Side-chain swaps in a minibinder against a cupin barrel protein

The target is the Cupin 2 conserved barrel domain-containing protein from the Microgenomates group.

Target sequence: MNAQKVIEELKKQYPGKNIIINDPDNPTEVICEVEPASLNPERSVAIAVLDSNVKHYHRLAKEIYEVIKGNLEITKEGKTYFLSPGEKLEIQPEEYHMAMGKETWVKVTSEPAWTSEDQIPIEEGTKFQ

Starting binder sequence: SLREAYLVADALMRELAKMYREALRGEGGYTPEERQEIIAFRRKELKPYMAFVKELRRLLAAQ

Backbone model:
Amino acid sequence: MNAQKVIEELKKQYPGKNIIINDPDNPTEVICEVEPASLNPERSVAIAVLDSNVKHYHRLAKEIYEVIKGNLEITKEGKTYFLSPGEKLEIQPEEYHMAMGKETWVKVTSEPAWTSEDQIPIEEGTKFQ
Amino acid sequence: SLREAYLVADALMRELAKMYREALRGEGGYTPEERQEIIAFRRKELKPYMAFVKELRRLLAAQ
Repeated sequence: MNAQKVIEELKKQYPGKNIIINDPDNPTEVICEVEPASLNPERSVAIAVLDSNVKHYHRLAKEIYEVIKGNLEITKEGKTYFLSPGEKLEIQPEEYHMAMGKETWVKVTSEPAWTSEDQIPIEEGTKFQ
Repeated sequence: SLREAYLVADALMRELAKMYREALRGEGGYTPEERQEIIAFRRKELKPYMAFVKELRRLLAAQ
């Protein structure tokens, strides 16, 4: 994706918010922490601008993905969902999921708040099998 | 072995996570006092334990 353009748009809409890039050399997900875990451990809100993310699950968090702009393909527990703007999908704790889009803007709400310790990537897990 | 240590730690982590989620949702048959204790204690204690188990998983994957 064009990460520089995406970051500029995020800074315009959410001034002063922390922005995270998943891979500076090949950015596929840019995240803006609108309501971070540091402010409320019970709930976080982020805007994710997605081309793709790694298949993963959360031990504690329930997540709600809501498409803001573009279209999103989510695979959840082997089933694929196609979401248009305004549509939502709930992800329960321990459900494997991954998302794909084309610079798709997604609001992700987590309860409890998202932390890196709570997110378990499948690539690390599959090496045990 | 590292594999055995990880599997035991992961199994315990899954039980603790389930207890926390149940307490958070008002499930699991806990009294109100037990629920609040689980939420307060597990939230503060669970984060470092989750990080520990995640590191064990990473080390095992790097073999």

All structures and binding effects described here are computed predictions, and none is an experimental finding.

Step 1. What does K54L, in the binder's second helix, do to the starting design?

Result: The swap is predicted to be harmful, so the starting design remains the running best. Lys54 hydrogen-bonds to the backbone of the target's Ser116 and Gln119 and rests against its Ile120. With leucine, the binder cannot be placed reliably on the target. A leucine side chain makes no hydrogen bonds, which probably accounts for the loss.

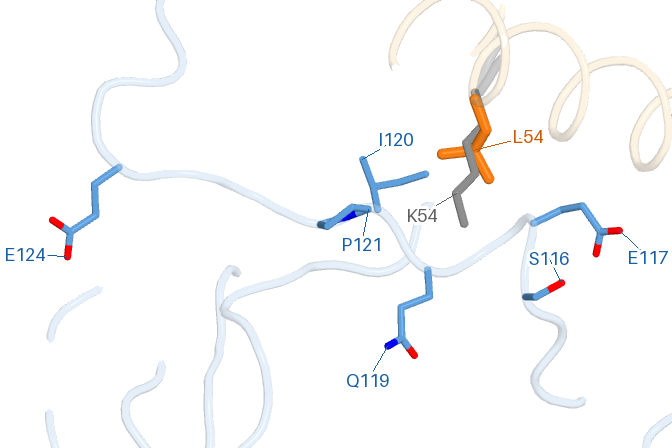
K54L near target Ser116, Gln119 and Ile120, with the old side chain in gray, the new one in orange and target residues in blue. Dashes in these pictures mark polar contacts in a single prediction; the discussion ignores those that don't recur across predictions.

Step 2. How does the second-helix pair A51N+R57L fare?

Result: It is far inferior by the score and is dropped. Beforehand, Ala51 touches the target's Glu117, and Arg57 lies against its Ile120 and Phe128. The variant has no dependable binding arrangement. Asparagine may fit a close contact poorly, or leucine may lack arginine's reach, but the two effects cannot be separated.

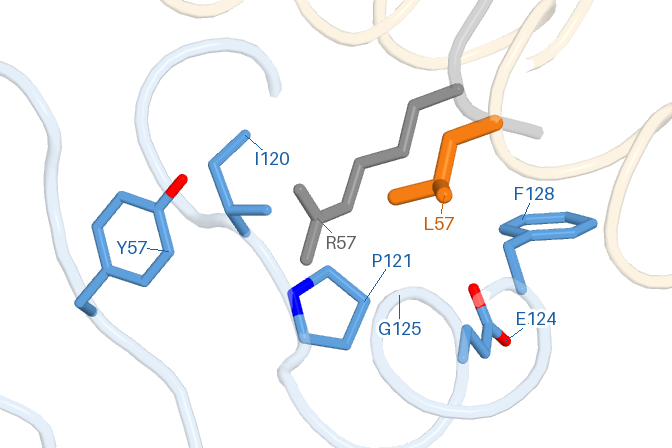
R57L with target Ile120, Pro121 and Phe128.

Step 3. What happens with V53P, also in the second helix?

Result: This is predicted to be very harmful, and valine stays. Val53 only grazes the target's Arg59, yet with proline the binder's position becomes uncertain. Proline lacks the backbone NH that a helix uses for hydrogen bonding, so it may distort the stretch carrying the binder's Met50, Lys54 and Arg57.

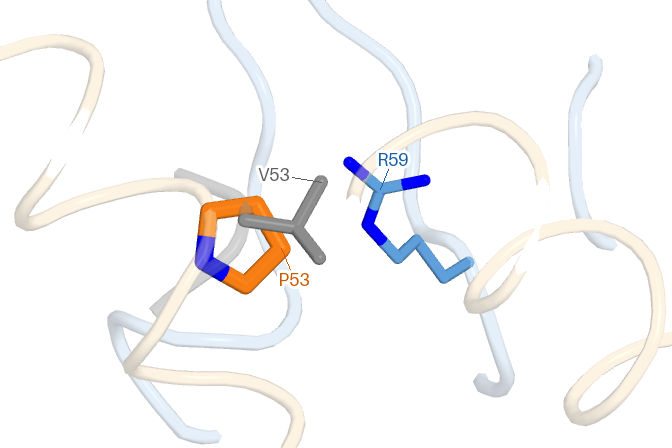
V53P beside target Arg59.

Step 4. What is the effect of L60Y, near the end of the second helix?

Result: The variant is superior by the score and becomes the running best. Leu60 contacts the target's Phe128. Tyr60 keeps that contact, leans on the target's Lys127 and hydrogen-bonds to it through the binder's backbone. The binder's Ala61 now meets Phe128 too. An aromatic ring plausibly offers this target loop a broader surface in this design.

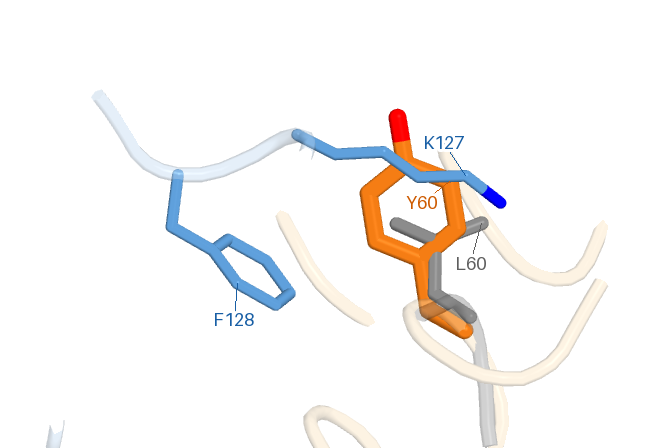
L60Y with target Lys127 and Phe128.

Step 5. How does V53Y compare with the running best?

Result: By the score it is far inferior, and it is set aside. Valine's glancing contact with the target's Arg59 gives way to a complex too uncertain to interpret. The position may have little room for a large ring, even though valine itself hardly reaches the target.

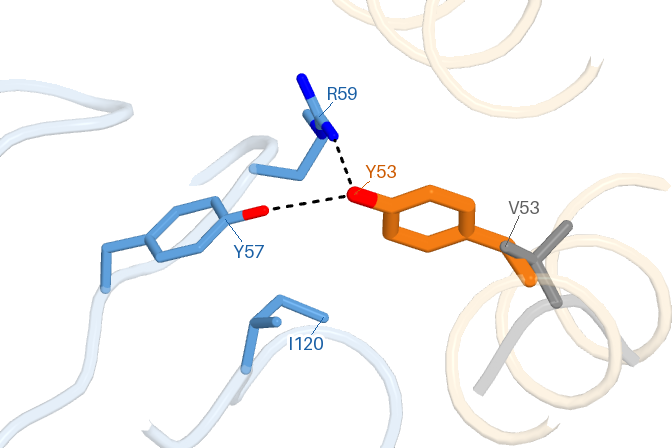
V53Y near target Tyr57, Arg59 and Ile120.

Step 6. What comes of Y60E+A61Q at the end of the second helix?

Result: The pair is predicted to be very harmful and is not kept. Tyr60 engages the target's Lys127 and Phe128, and Ala61 touches Phe128, whereas neither replacement holds a lasting contact. The binder's Tyr6 and Arg57 also lose Phe128, and its Met50 loses the target's Asp118. Charged or polar groups may be poor neighbours for this phenylalanine, though neither swap can be blamed alone.

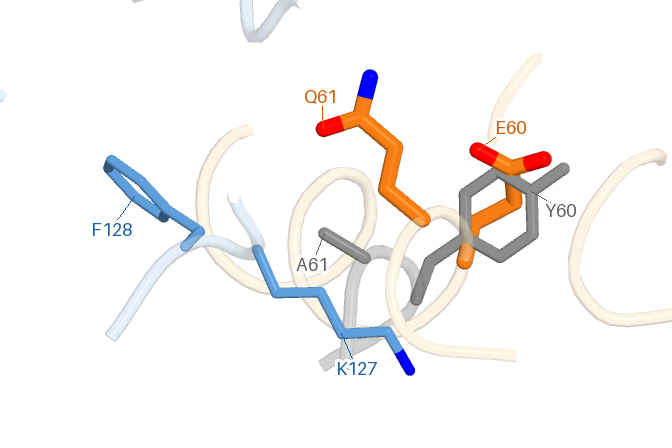
Y60E+A61Q with target Lys127 and Phe128.

Step 7. How does Y20H+K47I, with a swap in each helix, turn out?

Result: Predicted to be helpful, both swaps join Tyr60 in the running best. Tyr20 sits against the target's Leu60, and His20 reaches its Pro112 as well. Ile47 keeps the packing that Lys47 has with the target's Glu117 but gives up the salt bridge. Elsewhere, the binder's Arg42 gains a salt bridge to the target's Glu42. This step alone cannot say which swap is responsible.

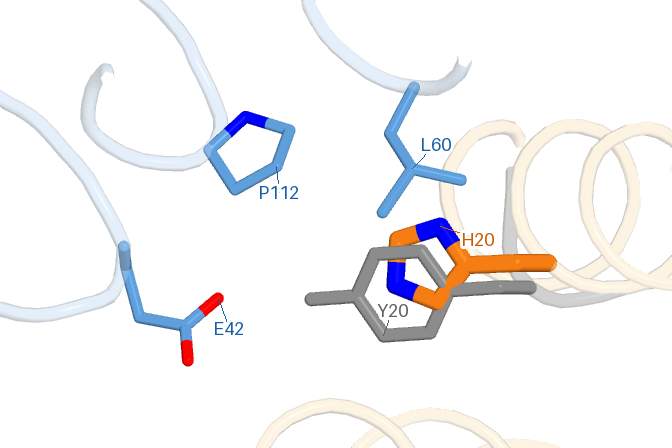
Y20H near target Glu42, Leu60 and Pro112.

Step 8. What does I47K do, restoring lysine while His20 remains?

Result: The variant is far inferior by the score, so Ile47 stays. Lysine trades packing on the target's Glu117 for a salt bridge with it, and the binder's Arg14 gains a hydrogen bond to the target's Tyr57. These contacts do not explain the drop, although exposed salt bridges often contribute little because water competes for both charges. The comparison does isolate position 47: alongside His20, the predictions strongly prefer isoleucine to lysine.

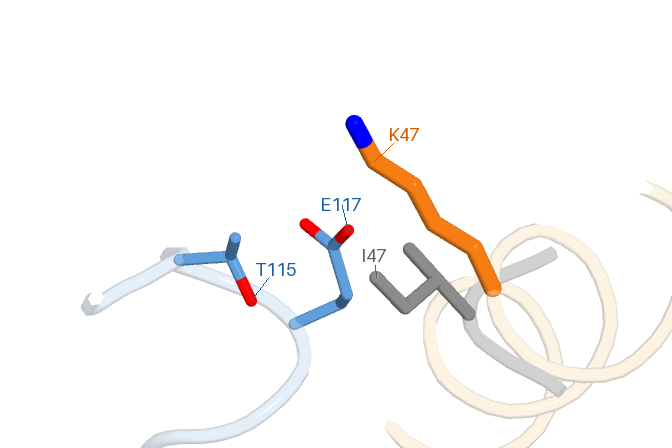
I47K with target Thr115 and Glu117.

Step 9. What follows from M13A in the first helix?

Result: It is superior by the score and is carried into the running best. Methionine and alanine both touch the target's Arg59. The binder's Ala17 gains contact with the target's Leu60, while Tyr60 loses its backbone hydrogen bond to target Lys127 and Ala61 leaves target Phe128. The shorter side chain may let the first helix settle closer to the target loop holding Arg59 and Leu60.

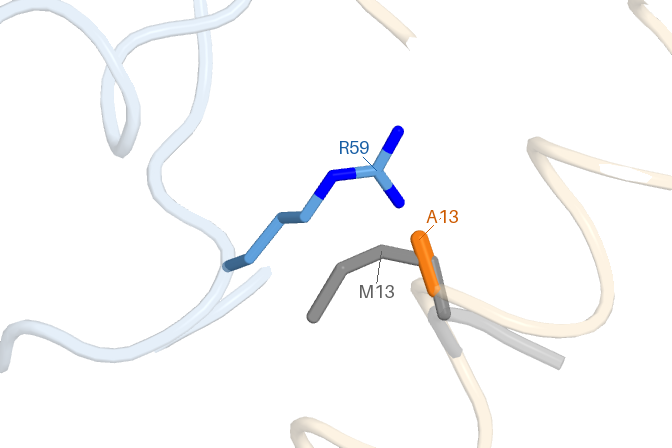
M13A beside target Arg59.

Step 10. How does the design respond to Y60L, a return to the starting residue?

Result: The swap is predicted to be harmless but brings no clear gain, so Tyr60 is retained. Tyrosine here lies against the target's Lys127 and Phe128 and hydrogen-bonds to the backbone of its Gln129. Leucine makes no persistent contact. Those interactions therefore seem dispensable at this point, suggesting that tyrosine's earlier advantage depends on the rest of the sequence.

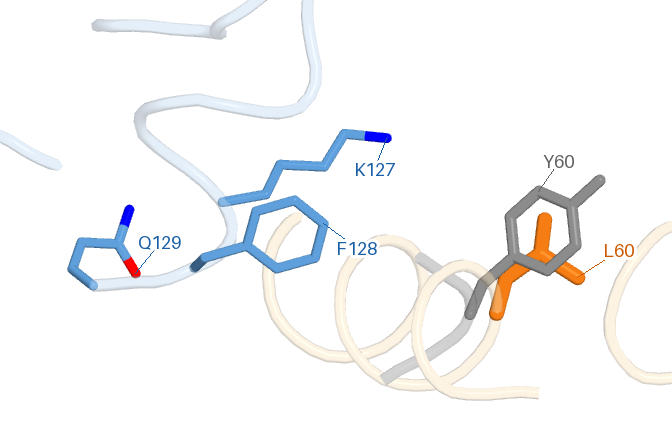
Y60L with target Lys127, Phe128 and Gln129.

Step 11. What does Y6H+D10N do in the first helix?

Result: The prediction is that it is very harmful, and the running best stands. Tyr6 rests on the target's Phe128, and Asp10 forms a salt bridge with its Arg59. No trustworthy placement emerges for the variant. Asparagine removes the negative charge, and histidine offers a smaller, more polar ring, so either or both could be at fault.

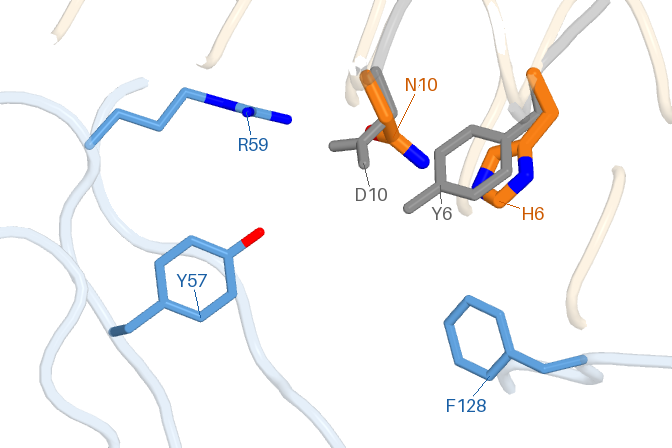
Y6H+D10N laid onto the earlier design's pose, near target Tyr57, Arg59 and Phe128.

Step 12. Where does I47H+Y60E, in the second helix, leave the design?

Result: It comes out far inferior by the score and is discarded. Ile47 contacts the target's Glu117, and Tyr60 its Lys127, Phe128 and Gln129, but the variant's contacts cannot be read with confidence. Replacing Ile47 and introducing Glu60 each feature in an earlier inferior variant, so both are plausible causes.

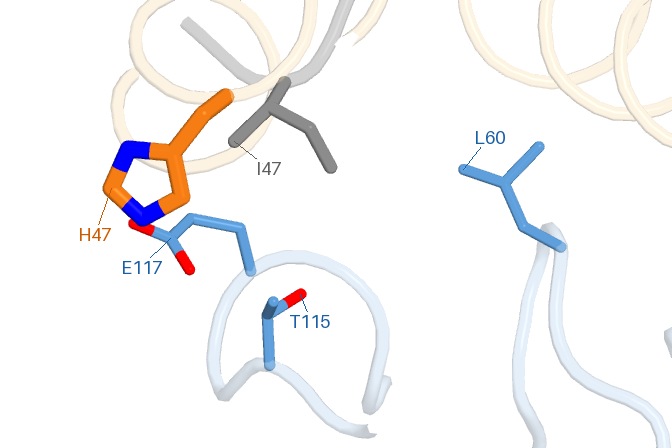
I47H laid onto the earlier design's pose, near target Leu60, Thr115 and Glu117.

Step 13. What about A62M, at the tip of the second helix?

Result: The two designs are about level by the score, and alanine stays. Neither Ala62 nor Met62 keeps in touch with the target, although the binder's Ala61 regains contact with target Phe128. Position 62 probably lies outside the working interface.

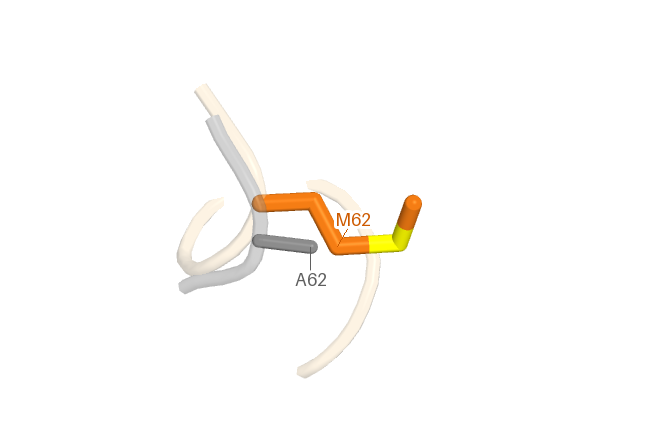
A62M, with no target residue close enough to be drawn.

Step 14. How does V53W fare?

Result: Tryptophan is predicted to be very harmful and is not adopted. Where valine just brushes the target's Arg59, Trp53 presses against both Arg59 and Ile120. The binder's His20, Tyr60 and Ala61 also gain contacts, with target Pro112, Lys127 and Phe128 respectively. However, its Ala17 and Arg21 lose the target's Leu60. The bulky ring may shift the first helix off that leucine, at a cost the added contacts do not repay.

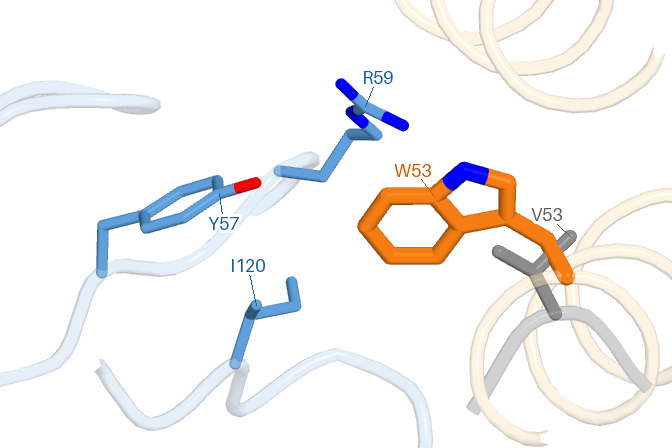
V53W near target Tyr57, Arg59 and Ile120.

Step 15. What is the effect of R42F in the second helix?

Result: By the score the variant is far inferior, so arginine remains. Arg42 hydrogen-bonds to the backbone of the target's Pro41, forms a salt bridge with its Glu42 and lies along its Leu60 and Pro112. Phenylalanine keeps only Leu60, and the binder's Ile39 also loses target Glu42. The site appears to suit arginine's combination of a long nonpolar stem and a charged tip.

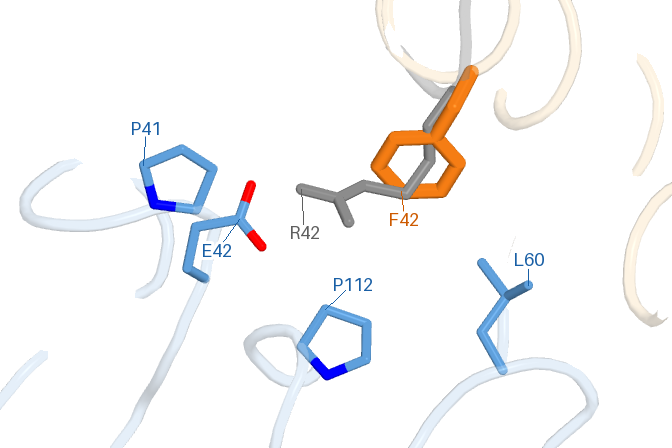
R42F with target Pro41, Glu42, Leu60 and Pro112.

Step 16. What happens with A17I+A61Y, which replaces an alanine in each helix?

Result: Together they are predicted to be very harmful, and both alanines stay. Ile17 touches the target's Arg59 and Leu60, as Ala17 does, and Tyr61 firms up a faint contact with its Thr126. Yet the binder's Ala13 loses target Arg59, and its His20 and Arg21 lose target Leu60. Isoleucine may prop the first helix away from the target, but the swaps are not tested separately.

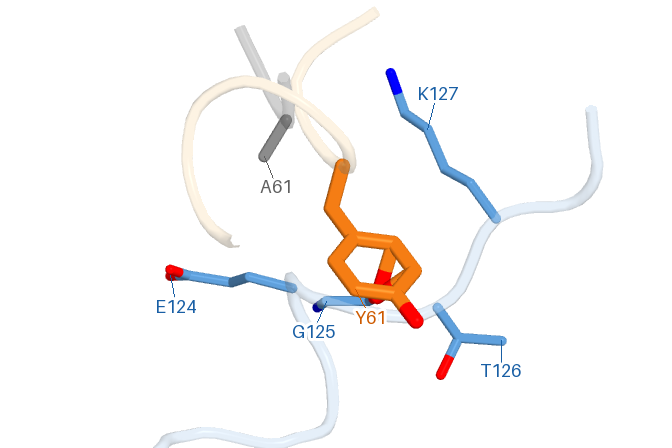
A61Y near target Gly125, Thr126 and Lys127.

Step 17. How does Y6W+V53Q compare with the running best?

Result: It is far inferior by the score and is not kept. Trp6 fails to maintain the contact that Tyr6 has with the target's Phe128, while Gln53 turns valine's marginal contact with target Arg59 into a hydrogen bond. The lost aromatic packing, the longer polar side chain at position 53, or both may outweigh that bond.

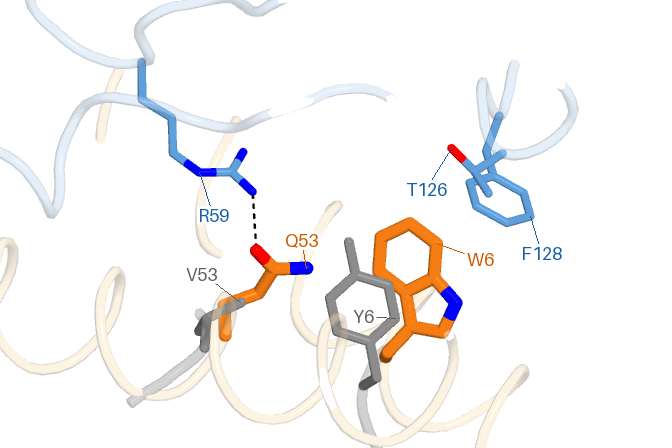
Y6W+V53Q with target Arg59, Thr126 and Phe128.

The best design overall comes from step 9 and carries M13A+Y20H+K47I+L60Y. It is far superior to the start by the score, and its interface is predicted with confidence.

Final binder sequence: SLREAYLVADALARELAKMHREALRGEGGYTPEERQEIIAFRRKELIPYMAFVKELRRLYAAQ

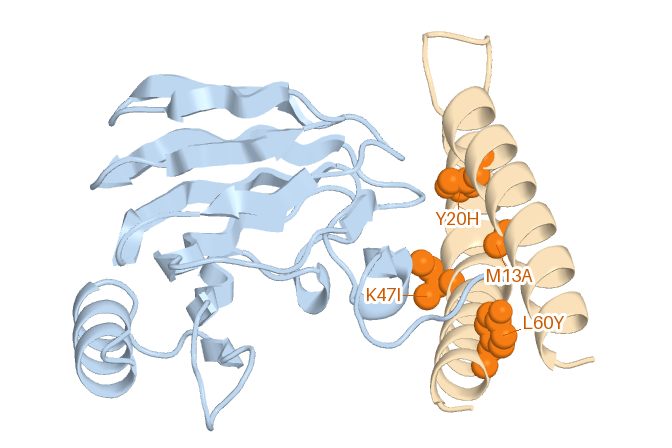
The whole final complex, with the target in pale blue, the binder in pale orange and the side chains that differ from the start as orange spheres.

The predictions favor a binder that fits closely around the target's Arg59 and Leu60. On the first helix, that means an acidic Asp10 to pair with Arg59, small side chains at 13 and probably 17, and His20 and Arg21 against Leu60, with Arg21 also bridging to target Glu94. From the second helix, the nonpolar Leu46 and Met50 cover the same leucine.

Along the second helix, they also favor arginine at 42 for the target's Pro41 and Glu42, isoleucine at 47 against its Glu117, and lysine at 54 to donate hydrogen bonds to the backbone of its Ser116 and Gln119. The long Arg57 reaches target Ile120 and Pro121, and the first helix's aromatic Tyr6 meets target Phe128, though both are tested only in paired swaps, as is Asp10. In the final design, position 60 accepts tyrosine or leucine, and position 62 alanine or methionine.

The predictions argue against proline or large rings in place of Val53, phenylalanine at 42, lysine at 47 and leucine at 54, and less certainly against glutamate at 60. They also disfavor added bulk that gains a local contact while drawing the first helix off the target's Leu60.